Client: My target is a DUF2262 domain-containing protein from Mucilaginibacter, possibly just one domain of it: MNLSFNAETGDFEGIATYNDKQYSMTLVDFEAEHMQKATDLATQINNWLNEGLESVKQFTATSLIKLKNESWLDEDQPLVSEDVFINTIELDGVLVFSDGSFEVYFDDNDLFWGHTIKVDIDQSFEIEGANLWG

My starting design is a 69-residue minibinder: MSLKEEAREVLKKAGKKSKELKKEAKENGEELFYMQIYSNELIEALEENPEKYKEEIKYVIKILKELLN

A model of the two together, with the target as the first chain:
């Protein structure tokens, strides 16, 4: 994976691939001279996502389907199934912290009226939770 | 319009604007950040207890409307 250091933000930035689609990866709280450490971690996370993203989507759907159907339906909109939820959200980006934990961001594709979904994953690759973000 | 209905309408507009800002150049990053932060505050207040946080909801709706302007 090829990263660049953005001196304006102080972050490492790169483009990763999942199923021939690109998504952004940003790595924060690294020292600028630690390019190799950041690259190794980004590569490890991308490899994990290429195998595990569907499980992340399932966790997200299970976690948020009640919120969607109870609070985020338009008038007269039918209930949304978990399968529709999973097939609607799309990987948007990943934010990686120097301790190895990371956040997966999904585009909601209007499930939550344009508000992003954030999934928190720890350094052991255990999913901690899924929430609306902003 | 009730406060809850007003909050829902503001959240629809804020979500749409946030998606537009994400497609633009990095120069809109601060505007996107504040839109998302205040949207998140409104979402959390509505989910926890809209009656308890009524004044905060009014304030955040005002801020979001200014950001949307």
């Amino acid at each position: 994976m090829n990263l660049s250091f953005n001196a304006e933000t102080g972050d490492f930035e790169g483009i990763a691939t999942y199923n021939d689609k690109q998504y952004s990866m940003t790595l924060v709280d690294f020292e600028a001279e630690h390019m190799q450490k950041a690259t190794d971690l980004a590569t490890q996370i991308n490899n994990w996502l290429n195998e595990g993203l569907e499980s992340v989507k399932q966790f997200t759907a299970t976690s948020l389907i009640k919120l969607k159907n109870e609070s985020w339906l338009d008038e007269d909109q039918p209930l949304v199934s978990e399968d529709v939820f999973i097939n609607t959200i799309e990987l948007d980006g990943v934010l990686v912290f120097s301790d190895g934990s990371f956040e997966v961001y999904f585009d909601d594709n209007d499930l939550f009226w344009g508000h992003t979904i954030k999934v928190d994953i720890d350094q052991s690759f255990e999913i901690e939770g899924a929430n609306l973000w902003g | 319009m009730s406060l809850k209905e007003e909050a829902r309408e503001v959240l629809k507009k804020a979500g749409k604007k946030s998606k537009e800002l994400k497609k633009e150049a990095k120069e809109n990053g601060e505007e996107l950040f504040y839109m998302q932060i205040y949207s998140n505050e409104l979402i959390e207040a509505l989910e926890e207890n809209p009656e308890k946080y009524k004044e905060e909801i009014k304030y955040v709706i005002k801020i979001l409307k200014e950001l949307l302007n």

Where does it sit?

Consultant: The site includes the target's helical L67 and S71, strand residues such as L132 and W133, and loop residues W72, D74, D110, W113, G114, H115 and the terminal G134. Binder helix 1 lies along W72 and W113, forming salt bridges from its K12 to target D74 and its K19 to target D110. Helix 2 runs from the target's chain end toward L67. All structures and binding verdicts here are computed, with the verdicts drawn from the predicted interfaces rather than from measurement.

Client: Take S39L first. This helix 2 serine rests against target G134.

Consultant: It is predicted to be strongly deleterious, and the starting design remains the incumbent. The mutant has no reliable placement on the target. Leucine may be too bulky where the helix meets the target's chain end.

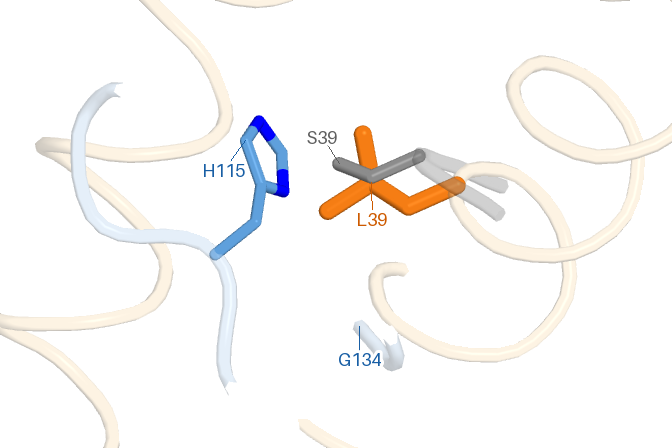
S39L beside target H115 and G134, with the old side chain gray, the new one orange and target residues blue. Dashes in these pictures mark polar contacts in a single prediction; some don't hold up in repeat predictions, and the text doesn't count them.

Client: What about E47L? Farther along helix 2, the glutamate leans on target L67.

Consultant: This is predicted to be severely deleterious too, leaving the binding arrangement uncertain. Pairing leucines sounds attractive, but this edge of the site may prefer a side chain with a charged tip facing water. The contacts don't establish the cause.

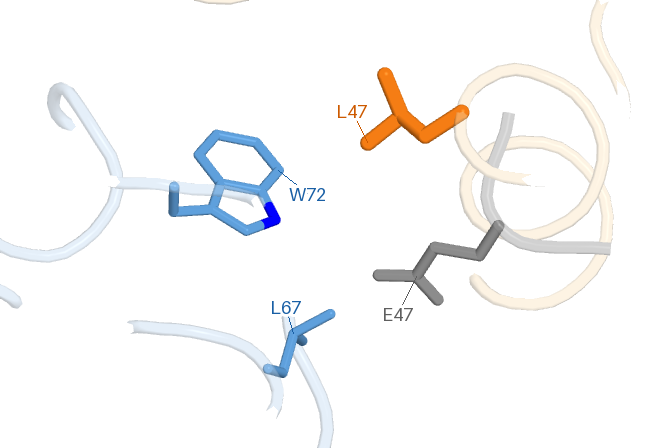
E47L overlaid on the earlier design's pose, with target L67 and W72.

Client: Next is R8Q+G15A+Q36S. In helix 1, R8 hydrogen-bonds to the backbone of target S71 and L73 and lies against W113, while G15 grazes target W113, G114 and H115. In helix 2, Q36 touches target G134.

Consultant: The combination is predicted to be highly deleterious, with no trustworthy docking. Two side chains shorten, and a methyl group appears close to the target's loop. Any of these could matter, so none can be blamed individually.

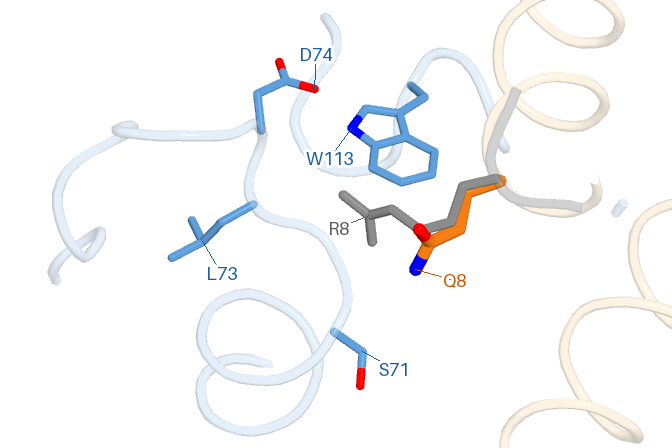
R8Q overlaid on the earlier design's pose, with target S71, L73, D74 and W113.

Client: And K19R? The helix 1 lysine pairs with target D110 and lies against G114.

Consultant: Although it conserves charge, the substitution is predicted to be strongly deleterious. Arginine keeps the salt bridge but loses G114, and binder L11 loses target W113. The broad guanidinium group may fit this loop less well than a slimmer side chain.

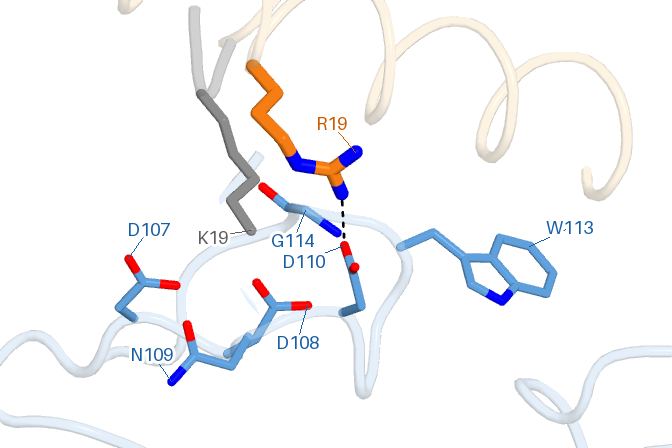
K19R with target D107, D108, N109, D110, W113 and G114.

Client: How does L11V fare? This helix 1 leucine meets target W72 and W113 and makes a backbone hydrogen bond to H115.

Consultant: It is predicted to be deleterious. Valine still touches both tryptophans, but the hydrogen bond goes. On helix 2, L32 and F33 gain contact with the target's chain end, while Q36 and S39 lose target G134 and I43 loses target L132. The shorter, branched side chain probably seats the binder differently.

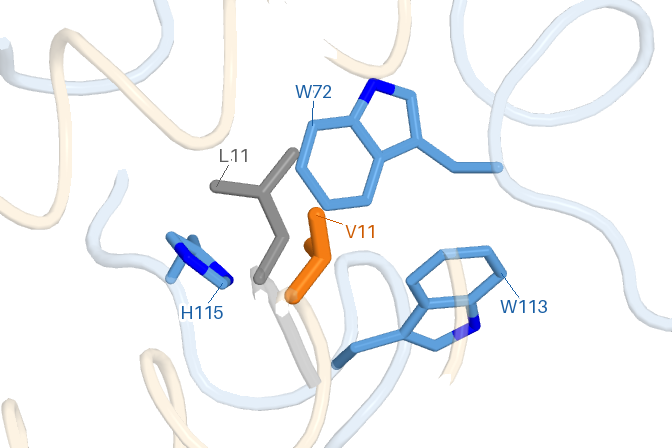
L11V with target W72, W113 and H115.

Client: Then N69Q, at the binder's tail, where asparagine makes no lasting contact with the target.

Consultant: This is predicted to be beneficial, and the mutant becomes the incumbent. Glutamine doesn't engage the target either, so the contacts leave the gain unexplained.

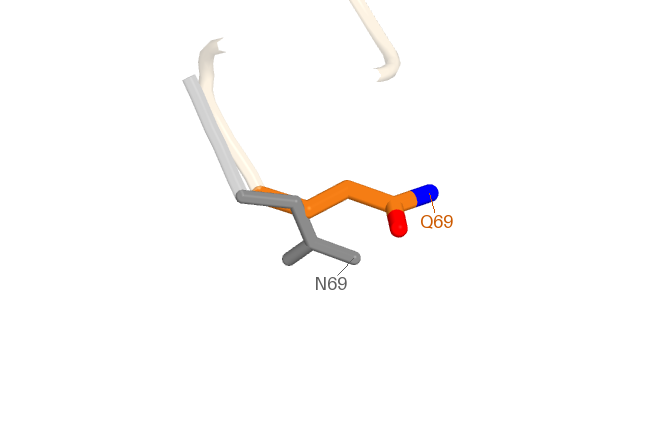
N69Q, with no target residue near enough to draw.

Client: On that background, what about R8M, replacing the arginine that touches target W113 and bonds to the S71 and L73 backbone?

Consultant: It is predicted to be beneficial, making R8M+N69Q the incumbent. Methionine gives up the hydrogen bonds and nestles against target S71, W72 and W113. Its flexible, nonpolar chain plausibly suits those aromatic rings. Binder K16 gains a backbone-to-backbone hydrogen bond with target W113, and binder Q36 reaches target W133. Meanwhile, binder L11, I37 and E47 lose target W113, W133 and L67, respectively.

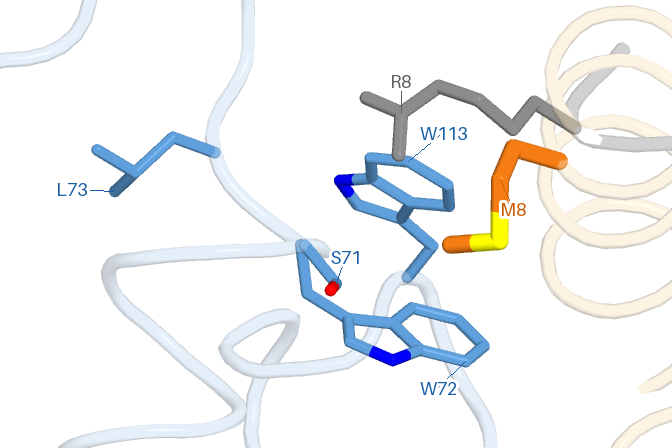
R8M with target S71, W72, L73 and W113.

Client: What does S39L do in this incumbent? The serine still touches target G134.

Consultant: Again it is predicted to be strongly deleterious, and no dependable complex emerges. The same result on two backgrounds supports the idea that space is limited here.

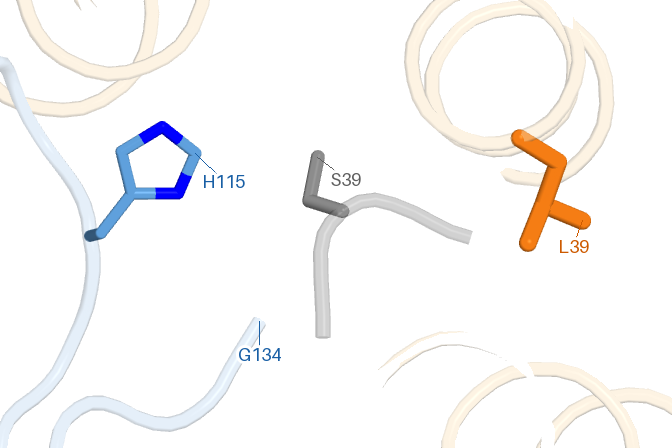
S39L overlaid on the earlier design's pose, with target H115 and G134.

Client: Consider K4I+M8I+S39L. K4, in helix 1, only brushes target S71. M8 contacts target S71, W72 and W113, and S39 contacts G134.

Consultant: The set is predicted to be severely deleterious, with the binder's position unresolved. S39L alone does comparable damage, so this says little about either isoleucine, except that they don't rescue it.

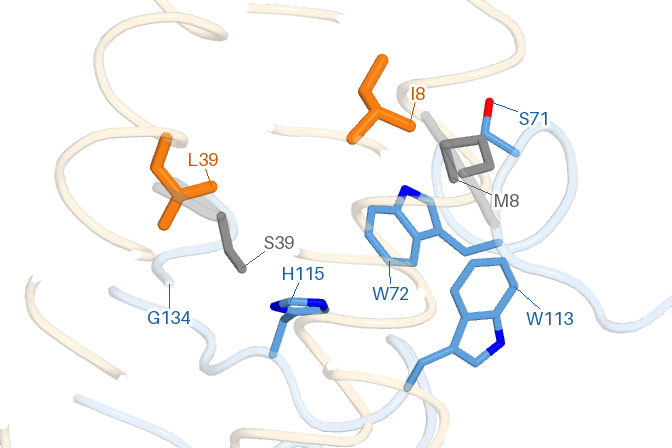
M8I and S39L overlaid on the earlier design's pose, with target S71, W72, W113, H115 and G134.

Client: And N40D? In the incumbent, this helix 2 asparagine hydrogen-bonds to the backbone of target G134.

Consultant: That is predicted to be neutral and isn't carried forward. Aspartate retains the bond and also touches target W133. Its similar size and shape may explain why the charge is tolerated.

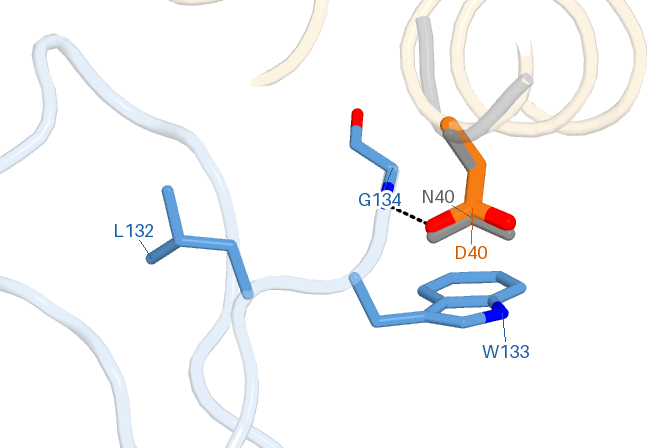
N40D with target L132, W133 and G134.

Client: What about K19Q, replacing the lysine that bridges to target D110 and touches G114?

Consultant: The substitution is predicted to be neutral, so lysine stays. Glutamine hydrogen-bonds to D110 and keeps G114, while binder K16 forms its own salt bridge to D110. Taken with the arginine result, this suggests fit matters more than charge at position 19, though K16 may be compensating.

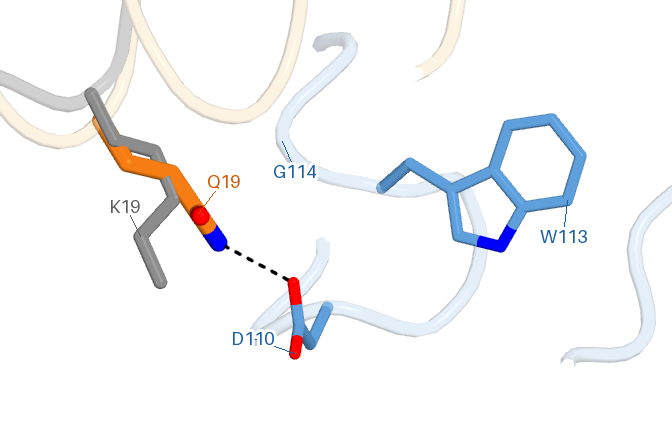
K19Q with target D110, W113 and G114.

Client: How about N40L, again at the asparagine bonded to target G134?

Consultant: Leucine is also predicted to be neutral, and the incumbent stands. The hydrogen bond gives way to contact with target W133. Either the bond contributes little or nonpolar contact with the ring makes up for it.

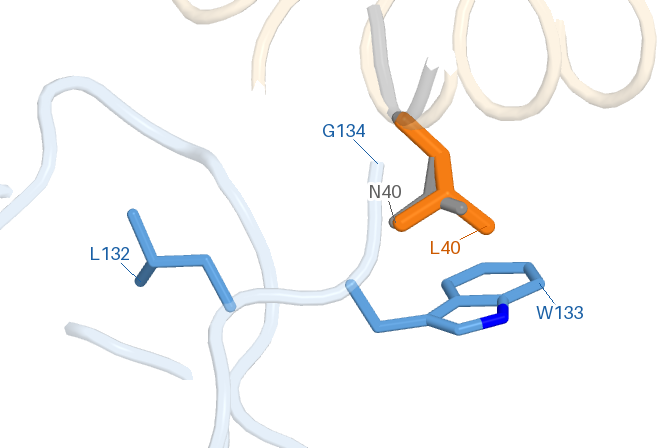
N40L with target L132, W133 and G134.

Client: Next is S18I+G29P+N40S. S18, in helix 1, skims target G134. G29, in helix 2, stays clear of the target, and N40 has its bond to the G134 backbone.

Consultant: Together they are predicted to be beneficial, and all three join the incumbent. I18 lightly touches target G114, H115 and G134, P29 remains off the interface, and S40 preserves the hydrogen bond. Binder K16 loses its backbone bond to target W113. Isoleucine might fill some space and proline might stiffen the start of helix 2, but no single substitution can take the credit.

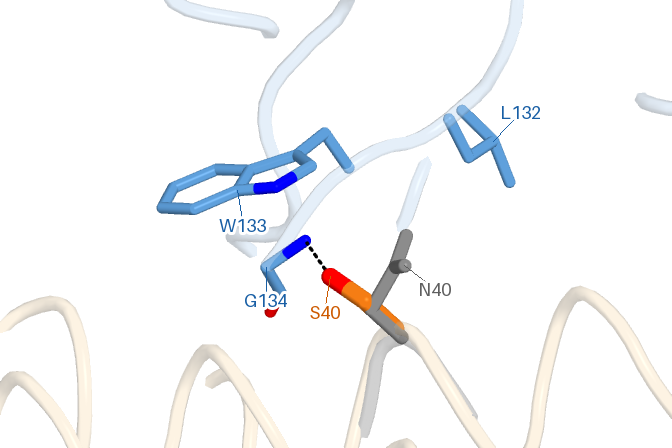
N40S with target L132, W133 and G134.

Client: And K4E, reversing the charge of the lysine that brushes target S71?

Consultant: It is predicted to be neutral, so K4 remains. Glutamate makes no persistent target contact, suggesting that this position is peripheral.

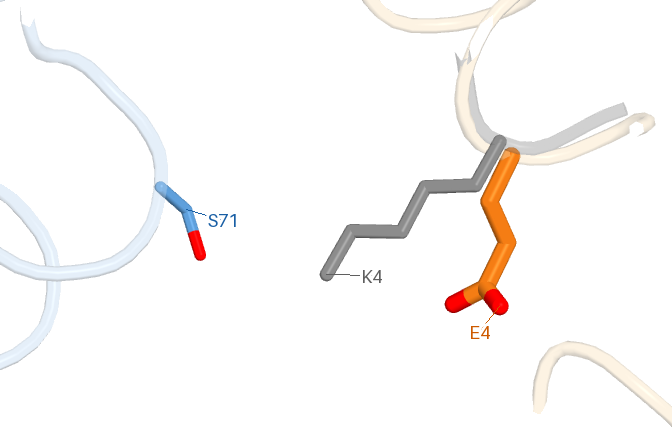
K4E with target S71.

Client: What happens with K16G? This helix 1 lysine now just grazes target W113.

Consultant: Removing the side chain is predicted to be neutral, and the incumbent is unchanged. Glycine grazes W113 as well, so the lysine side chain probably adds little in this background.

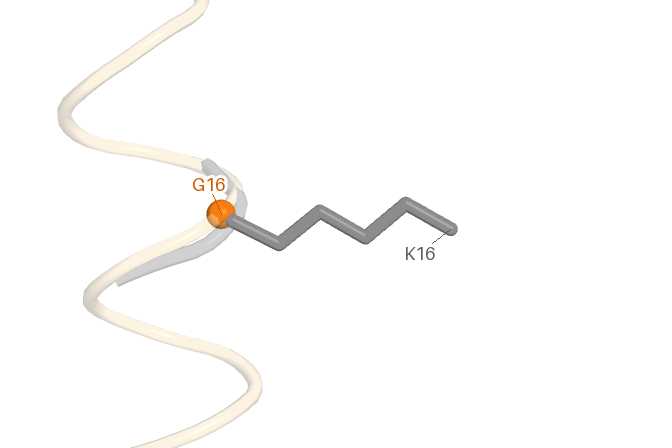
K16G, with no target residue near enough to draw.

Client: And Q36L? The glutamine lies against target W133 and G134.

Consultant: That is predicted to be strongly deleterious and is dropped. Leucine keeps G134 but loses W133, while binder L11 gains side-chain contact with target H115. Glutamine's longer reach and polar tip may suit the target's chain end better, though the contact changes only partly explain so large an effect.

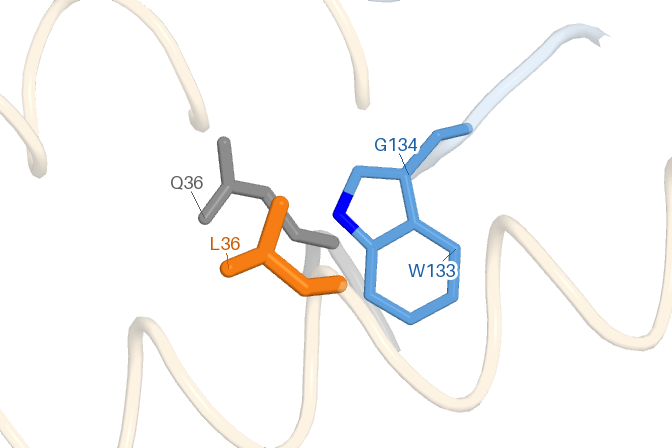
Q36L with target W133 and G134.

Client: Which design comes out best overall?

Consultant: R8M+S18I+G29P+N40S+N69Q, whose predicted binding is far better than the starting design's: MSLKEEAMEVLKKAGKKIKELKKEAKENPEELFYMQIYSSELIEALEENPEKYKEEIKYVIKILKELLQ

Its interface is modelled with confidence, and includes hydrogen bonds from the binder's G15 backbone to target H115 and from binder K22 to target T116.

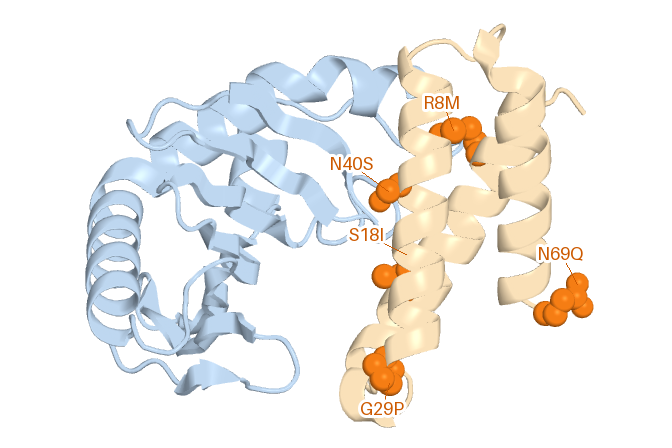
The final complex, with the target pale blue, the binder pale orange and side chains that differ from the start as orange spheres.

Client: So what does this target want from a binder?

Consultant: The predictions favor nonpolar side chains around the target's W72 and W113: methionine at binder position 8, and leucine rather than valine at 11. Binder I43 also covers target W72, H115 and L132, and binder K12 pairs with target D74, although neither is varied here. Facing target D110 and G114, position 19 does well with a slim polar residue, lysine or glutamine, and poorly with arginine.

At the target's W133 and G134, the predictions favor glutamine at binder position 36 and a small serine at 39. Position 40 is permissive, and positions 4 and 16 tolerate glutamate and glycine, respectively. Extra hydrophobicity is no general remedy, and the predictions argue against leucine at 36, 39 or 47.